The surface we are looking at belongs to the copper chaperone PCu(A)C from Nocardioidaceae. It is a patch of strands and neighboring loops, rich in alanine and other nonpolar residues and dotted with glutamates, and the binder covering it is a 114-residue nanobody. Every structure here was computed, as was every verdict on whether binding rose or fell; nothing was measured.

The target: MKAVLLLADAAEVTNGKVSSLGAGWSVTATPTPPMALVAVIDVPWDQTNQKHQLVIELRDADGRAVSFQRGPEGQPLPALHVEAEFEVGRPPGVPAGTPMRHQLAIALAGGVPLAAGEKYEFHLTIDGEDMDSWLATFLVRP

The starting nanobody: QVQLVETGGGLVQPGGSLRLSCTASGFTFSFSSMTWYRQAPGKQRELVAVIYNSGGATNYTDSVRGRFTISRDNTKNMVYLQMNSLKPEDTAVYYCNVYGSSSWGQGTQVTVSS

Co-folded model of the target and the binder:
Amino acid sequence: MKAVLLLADAAEVTNGKVSSLGAGWSVTATPTPPMALVAVIDVPWDQTNQKHQLVIELRDADGRAVSFQRGPEGQPLPALHVEAEFEVGRPPGVPAGTPMRHQLAIALAGGVPLAAGEKYEFHLTIDGEDMDSWLATFLVRP
Amino acid sequence: QVQLVETGGGLVQPGGSLRLSCTASGFTFSFSSMTWYRQAPGKQRELVAVIYNSGGATNYTDSVRGRFTISRDNTKNMVYLQMNSLKPEDTAVYYCNVYGSSSWGQGTQVTVSS
Repeated sequence: MKAVLLLADAAEVTNGKVSSLGAGWSVTATPTPPMALVAVIDVPWDQTNQKHQLVIELRDADGRAVSFQRGPEGQPLPALHVEAEFEVGRPPGVPAGTPMRHQLAIALAGGVPLAAGEKYEFHLTIDGEDMDSWLATFLVRP
Repeated sequence: QVQLVETGGGLVQPGGSLRLSCTASGFTFSFSSMTWYRQAPGKQRELVAVIYNSGGATNYTDSVRGRFTISRDNTKNMVYLQMNSLKPEDTAVYYCNVYGSSSWGQGTQVTVSS
């Protein structure tokens, strides 16, 4: 698998294409503004027509999973842990050996009280494997 | 202005099923992750499920995992919650919302009782 994970202010996937606003930032405030993750995954031909599992998880500088039970106003928040199953097909007319693309956009709530001056990263794992090129790292302003 | 209309609640016996619907407007639905919350009398509103805006990604609170299924139809700006194997502790007013928003609809009452 080849993949890219990007941070954006907003994103969607419509008609098999990603649309995003403010993609590519690496510095943010705390509490965080609303944000989005963009993942683009190239699936090798021999791995098409089968299910794959992905996980996206926020980790702190020590590599520990970040989880908040409640936001700054006491509201419950989902874990910063995203799981999805995906599968890409083989459309008619596409030559054998052609990688097939999967895209996702994940809109995340703002208001997460991350530690000022600390670095965080989103980790993408596909079928239990990860790569350094699949990280989305950012700094929270001091 | 965000508008959210929840429907599909009712009275059901333990072990029964209900399907909740949410019609959403006033925001760009395809850019938004959507949530279901519930609030029982005298308790704080709690998260039930989230559906992210693409890729089929979801998450559930542990007490409903395996029993409830969140889904969405982006062509109709609708979110659904299929609730199976209902228990008396699922009795609450259920609200849909945009993930991270503080704007609420009126909710829909679910009552699970013998």

Numbering runs sequentially along each chain, with no antibody scheme. Each mutant was built on, and compared with, the best design up to that point, which I will call the baseline.

## Mutant 1: S54Y

We began in CDR2 with S54Y. The binder's serine lay against the target's V13 and hydrogen-bonded to the backbone of A105. For the binder carrying this substitution, the predicted association was strongly disfavored relative to the baseline. No reliable binding arrangement emerged. Probably a residue held so near a target strand had no room for an aromatic ring.

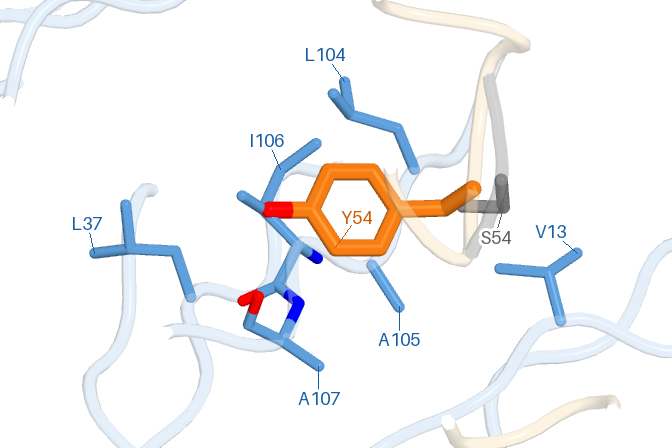
S54Y laid onto the earlier pose near target V13 and A105, with the old side chain gray, the new one orange and target residues blue. Dashes in these pictures mark polar contacts in a single prediction; some don't hold up in repeat predictions, and the text doesn't count them.

## Mutant 2: N53D

Next door came N53D. The asparagine hydrogen-bonded to the backbone of target A11 and A107 and rested on A105. What happened to predicted binding was that it went down. The nanobody docked differently, with D53 against target L80. Aspartate has nearly the same shape as asparagine but cannot donate hydrogen bonds, which may have cost it the original seat.

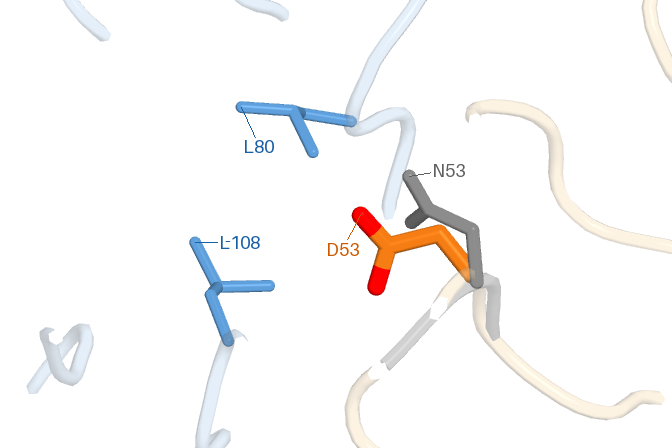
N53D, with the old binder laid onto the new pose, near target L80 and L108.

## Mutant 3: F31K/Y52W

F31K/Y52W changed two aromatics. In CDR1, F31 covered target A10, A11 and E12, while Y52 in CDR2 leaned on V82 and I106. Where this pair was made, the modelled affinity fell steeply. The complex could not be placed with confidence. Lysine gave up a flat packing face and tryptophan demanded more room, but we could not tell which mattered.

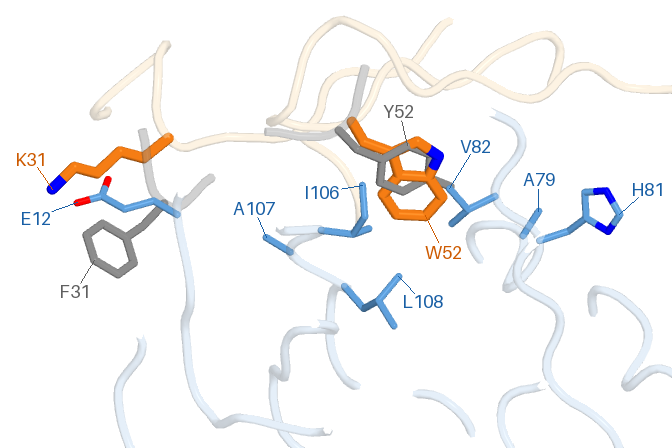
F31K/Y52W among target residues including E12, V82 and I106.

## Mutant 4: S30G

S30G removed a CDR1 side chain that both touched and hydrogen-bonded to target E12. In summary, the predicted direction for binding was downward. Glycine only grazed A11 and E12. The likely cost was the hydroxyl, a good partner for a glutamate, though glycine may also have loosened the loop.

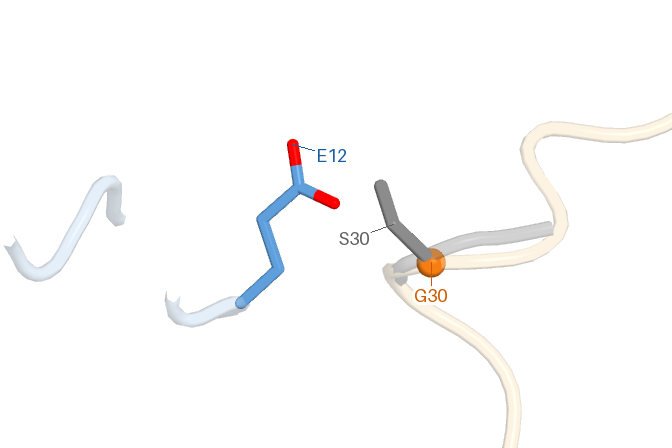
S30G beside target E12.

## Mutant 5: Y52M

Y52M replaced the tyrosine that sat on target V82 and I106. Compared with the baseline, it produced far looser binding in the model, and no convincing pose was found. Methionine is hydrophobic too, so that property alone was evidently insufficient. These branched target side chains seemed to call for tyrosine's rigid ring, and perhaps its hydroxyl helped as well.

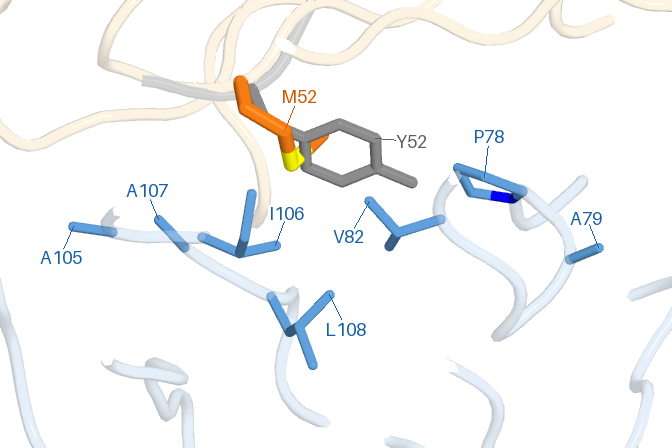
Y52M laid onto the earlier pose, near target V82, I106 and L108.

## Mutant 6: S54T

S54T added a single methyl group to the serine lying against target V13 and bonded to the A105 backbone. The computed interface was likely much worse than the baseline's, and its geometry was left uncertain. Threonine kept the hydroxyl yet fared badly, as tyrosine had. That suggested a space too tight for anything larger than serine.

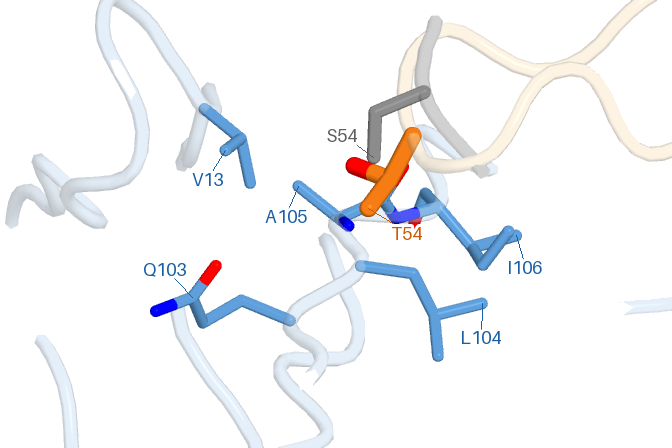
S54T laid onto the earlier pose, near target V13, L104 and A105.

## Mutant 7: S33N/N53I

S33N/N53I altered two binder residues that met at target A107. S33 touched it and bonded to its backbone, and N53 bonded to the backbone of both A107 and A11. The predicted association was heavily disfavored, with no dependable pose. Isoleucine's side chain cannot form hydrogen bonds, and asparagine may have crowded position 33, but this mutant could not separate the two effects.

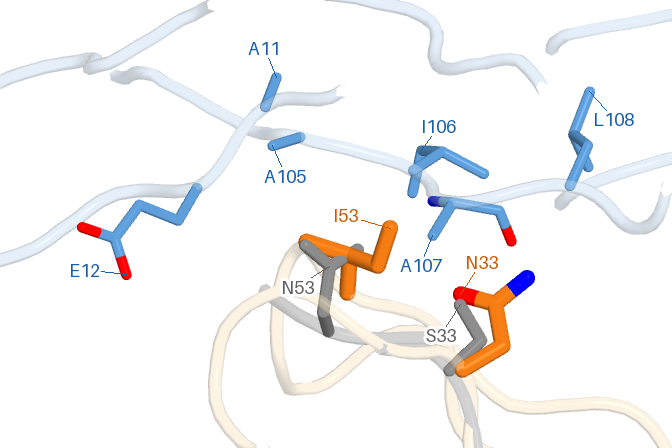
S33N/N53I laid onto the earlier pose, near target A11, A105 and A107.

## Mutant 8: F31L/S33N

F31L/S33N stayed within CDR1, replacing the ring over target A10, A11 and E12 and the serine bonded to A107. Predicted binding went down sharply, and the nanobody found no clear placement. Both mutants containing S33N had now done badly, which cast suspicion on it. Each had a second substitution, however, and here leucine's smaller face could also have been responsible.

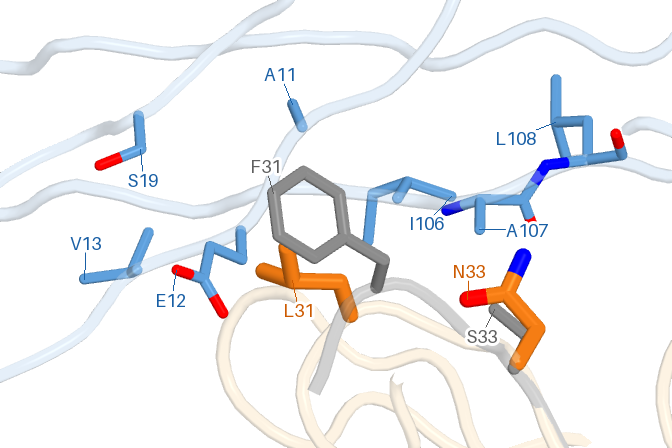
F31L/S33N laid onto the earlier pose, near target A11, E12 and A107.

## Mutant 9: V50I

V50I lengthened a CDR2 valine that rested on target P78. With this substitution the predicted affinity climbed, and the mutant became the baseline. Oddly, I50 no longer packed against P78 and only brushed A79. The contacts at this position did not explain the gain.

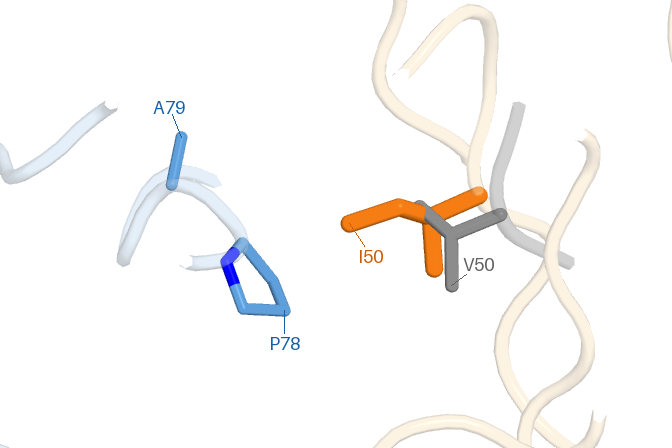
V50I beside target P78 and A79.

## Mutant 10: T58D

On that new baseline came T58D. This CDR2 threonine paired with target E83 through a hydrogen bond between their backbones. The predicted direction for binding was steeply downward, and no trustworthy complex was obtained. Aspartate could in principle make the same backbone bond, but it would put a negative charge beside a glutamate, so repulsion was a plausible cause.

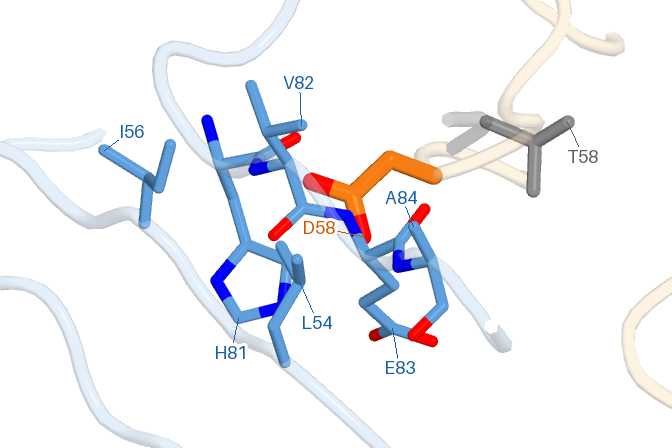
T58D laid onto the earlier pose, near target H81, V82 and E83.

## Mutant 11: I50V/T58H

I50V/T58H restored valine where isoleucine had been skimming target A79, and put histidine at the position paired with the E83 backbone. Compared with the baseline, it produced tighter predicted binding and was carried forward.

H58 kept the backbone bond and also lay against E83, while V50 returned to P78. In the binder's framework, Y37 regained a hydrogen bond to the target's P76 backbone and L47 its contact with P78, though the binder's N59 lost a bond to the H81 backbone. This design differed from the start only by T58H, so histidine could be credited with the gain over the start. It probably offered E83 more surface without aspartate's negative charge.

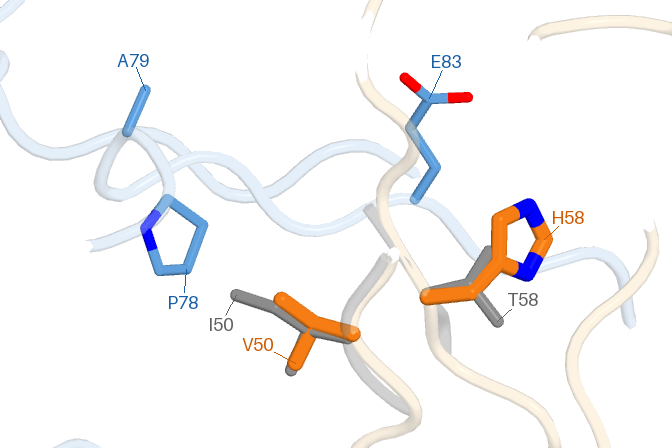
I50V/T58H near target P78, A79 and E83.

## Mutant 12: N53I

Then N53I appeared by itself, replacing the amide bonded to the backbone of target A11 and A107. The modelled interface was likely far worse than the baseline's, with no credible docking. So this substitution could do great damage without S33N. Neither aspartate nor isoleucine can donate a side-chain hydrogen bond, which pointed to asparagine's donor group as the important feature.

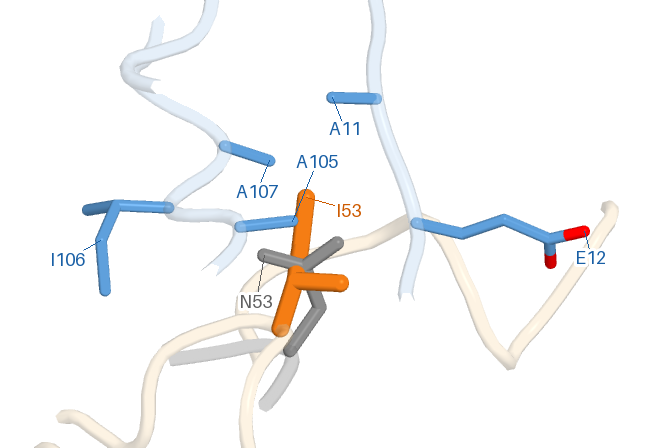
N53I laid onto the earlier pose, near target A11, A105 and A107.

## Mutant 13: S32N

S32N changed a CDR1 serine that made only glancing contact with target A107. The predicted association was favored over the baseline, and this mutant took its place. N32 touched A107 just as lightly, while the binder lost the Y37 bond to P76 and the V50 contact with P78. Asparagine may have helped shape the loop, but the contacts gave no explanation.

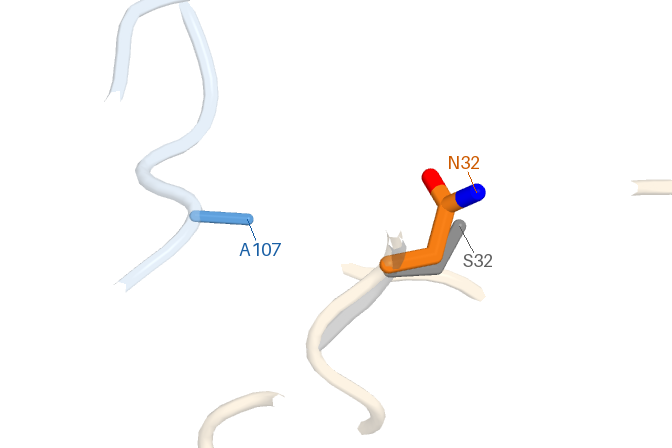
S32N beside target A107.

## Mutant 14: F31L/Y52M

F31L/Y52M took away two rings. F31 still covered target A10, A11 and E12, and Y52 by now contacted V82, I106 and L108 and hydrogen-bonded to the H81 backbone. Predicted binding dropped a long way, leaving no well-defined pose. Y52M alone had been very damaging earlier and could have accounted for this, so the effect of F31L remained unknown.

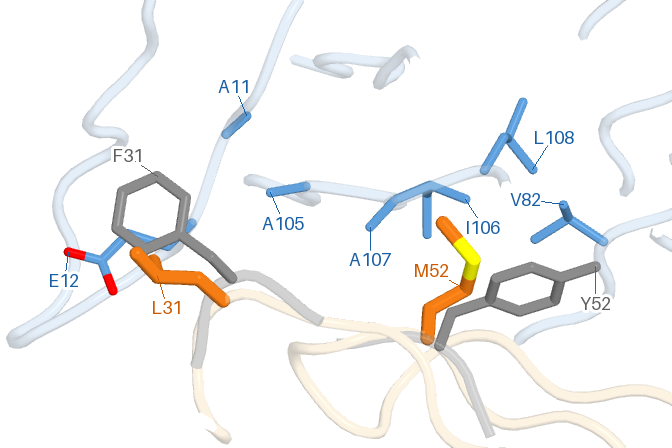
F31L/Y52M laid onto the earlier pose, near target A11, E12, V82 and I106.

## Mutant 15: G55P

G55P replaced a CDR2 glycine at the fringe of target A84, E85 and L104. Here the computed affinity slipped. Proline made no lasting contact with the target, and the binder's neighboring S54 shifted from V13 to L104. Proline's restricted backbone probably reshaped the turn that had held that serine in place.

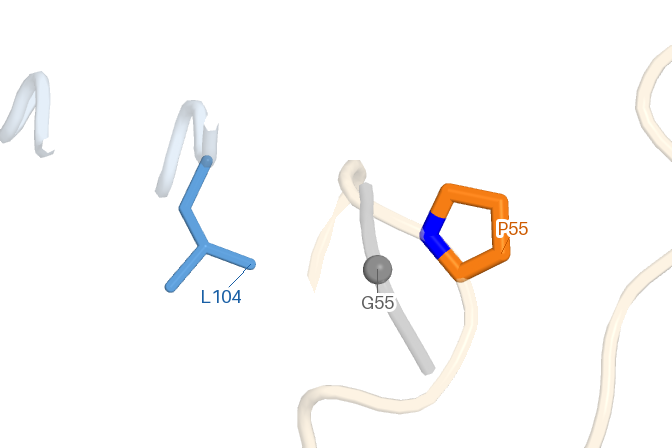
G55P near target L104.

## Mutant 16: S33G/G56S

S33G/G56S removed the serine that touched and bonded to target A107, and added one where glycine had lightly met E83. The predicted direction for binding was downward. The nanobody adopted a different pose, in which neither new residue kept steady contact with the target. Losing the A107 bond was a plausible cause, but so was constraining CDR2 at position 56.

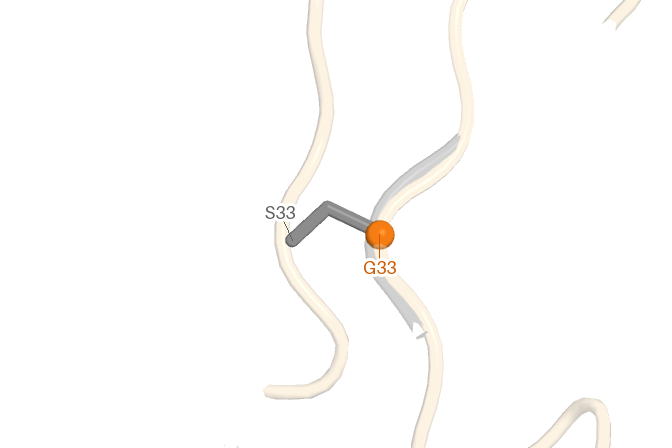
S33G/G56S shown at position 33, with the old binder laid onto the new pose and no target residue near enough to draw.

## The design and its target

The best design overall was mutant 13, carrying S32N/T58H relative to the start. It was predicted to bind far better than the starting nanobody, with a confidently modelled interface.

Its sequence: QVQLVETGGGLVQPGGSLRLSCTASGFTFSFNSMTWYRQAPGKQRELVAVIYNSGGAHNYTDSVRGRFTISRDNTKNMVYLQMNSLKPEDTAVYYCNVYGSSSWGQGTQVTVSS

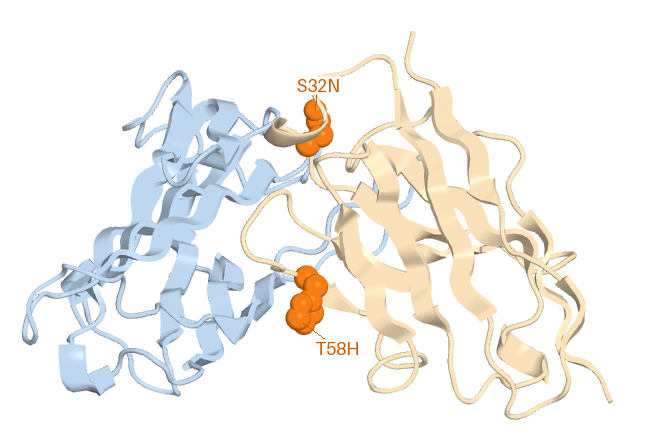
The whole final complex, target pale blue and binder pale orange, with the side chains of S32N/T58H as orange spheres.

So what did this target want? Above all, the predictions favored compact polar side chains that could reach its strand backbones: the binder's N53 at A11 and A107, and S54 at A105. They also favored the S30 hydroxyl at target E12 and tyrosine at binder position 52, spanning V82, I106 and L108. Beside target E83 they preferred histidine at 58, and in the final model the binder's R65 formed a salt bridge with that same glutamate. Asparagine at 32 and glycine at 55 were favored too, perhaps for loop shape.

The binder's F31 and S33 also carried the interface, but were changed only in pairs, so the case for keeping an aromatic and a small hydroxyl there was weaker. Its Y99, on target P78, L108 and A109, and its framework residues Y37, Q44 and R45, at P76 and R70, were never varied.

The predictions argued against added bulk at binder position 54, a side chain unable to donate hydrogen bonds at 53, methionine at 52, glycine at 30, proline at 55, and a negative charge at 58, next to the target's E83.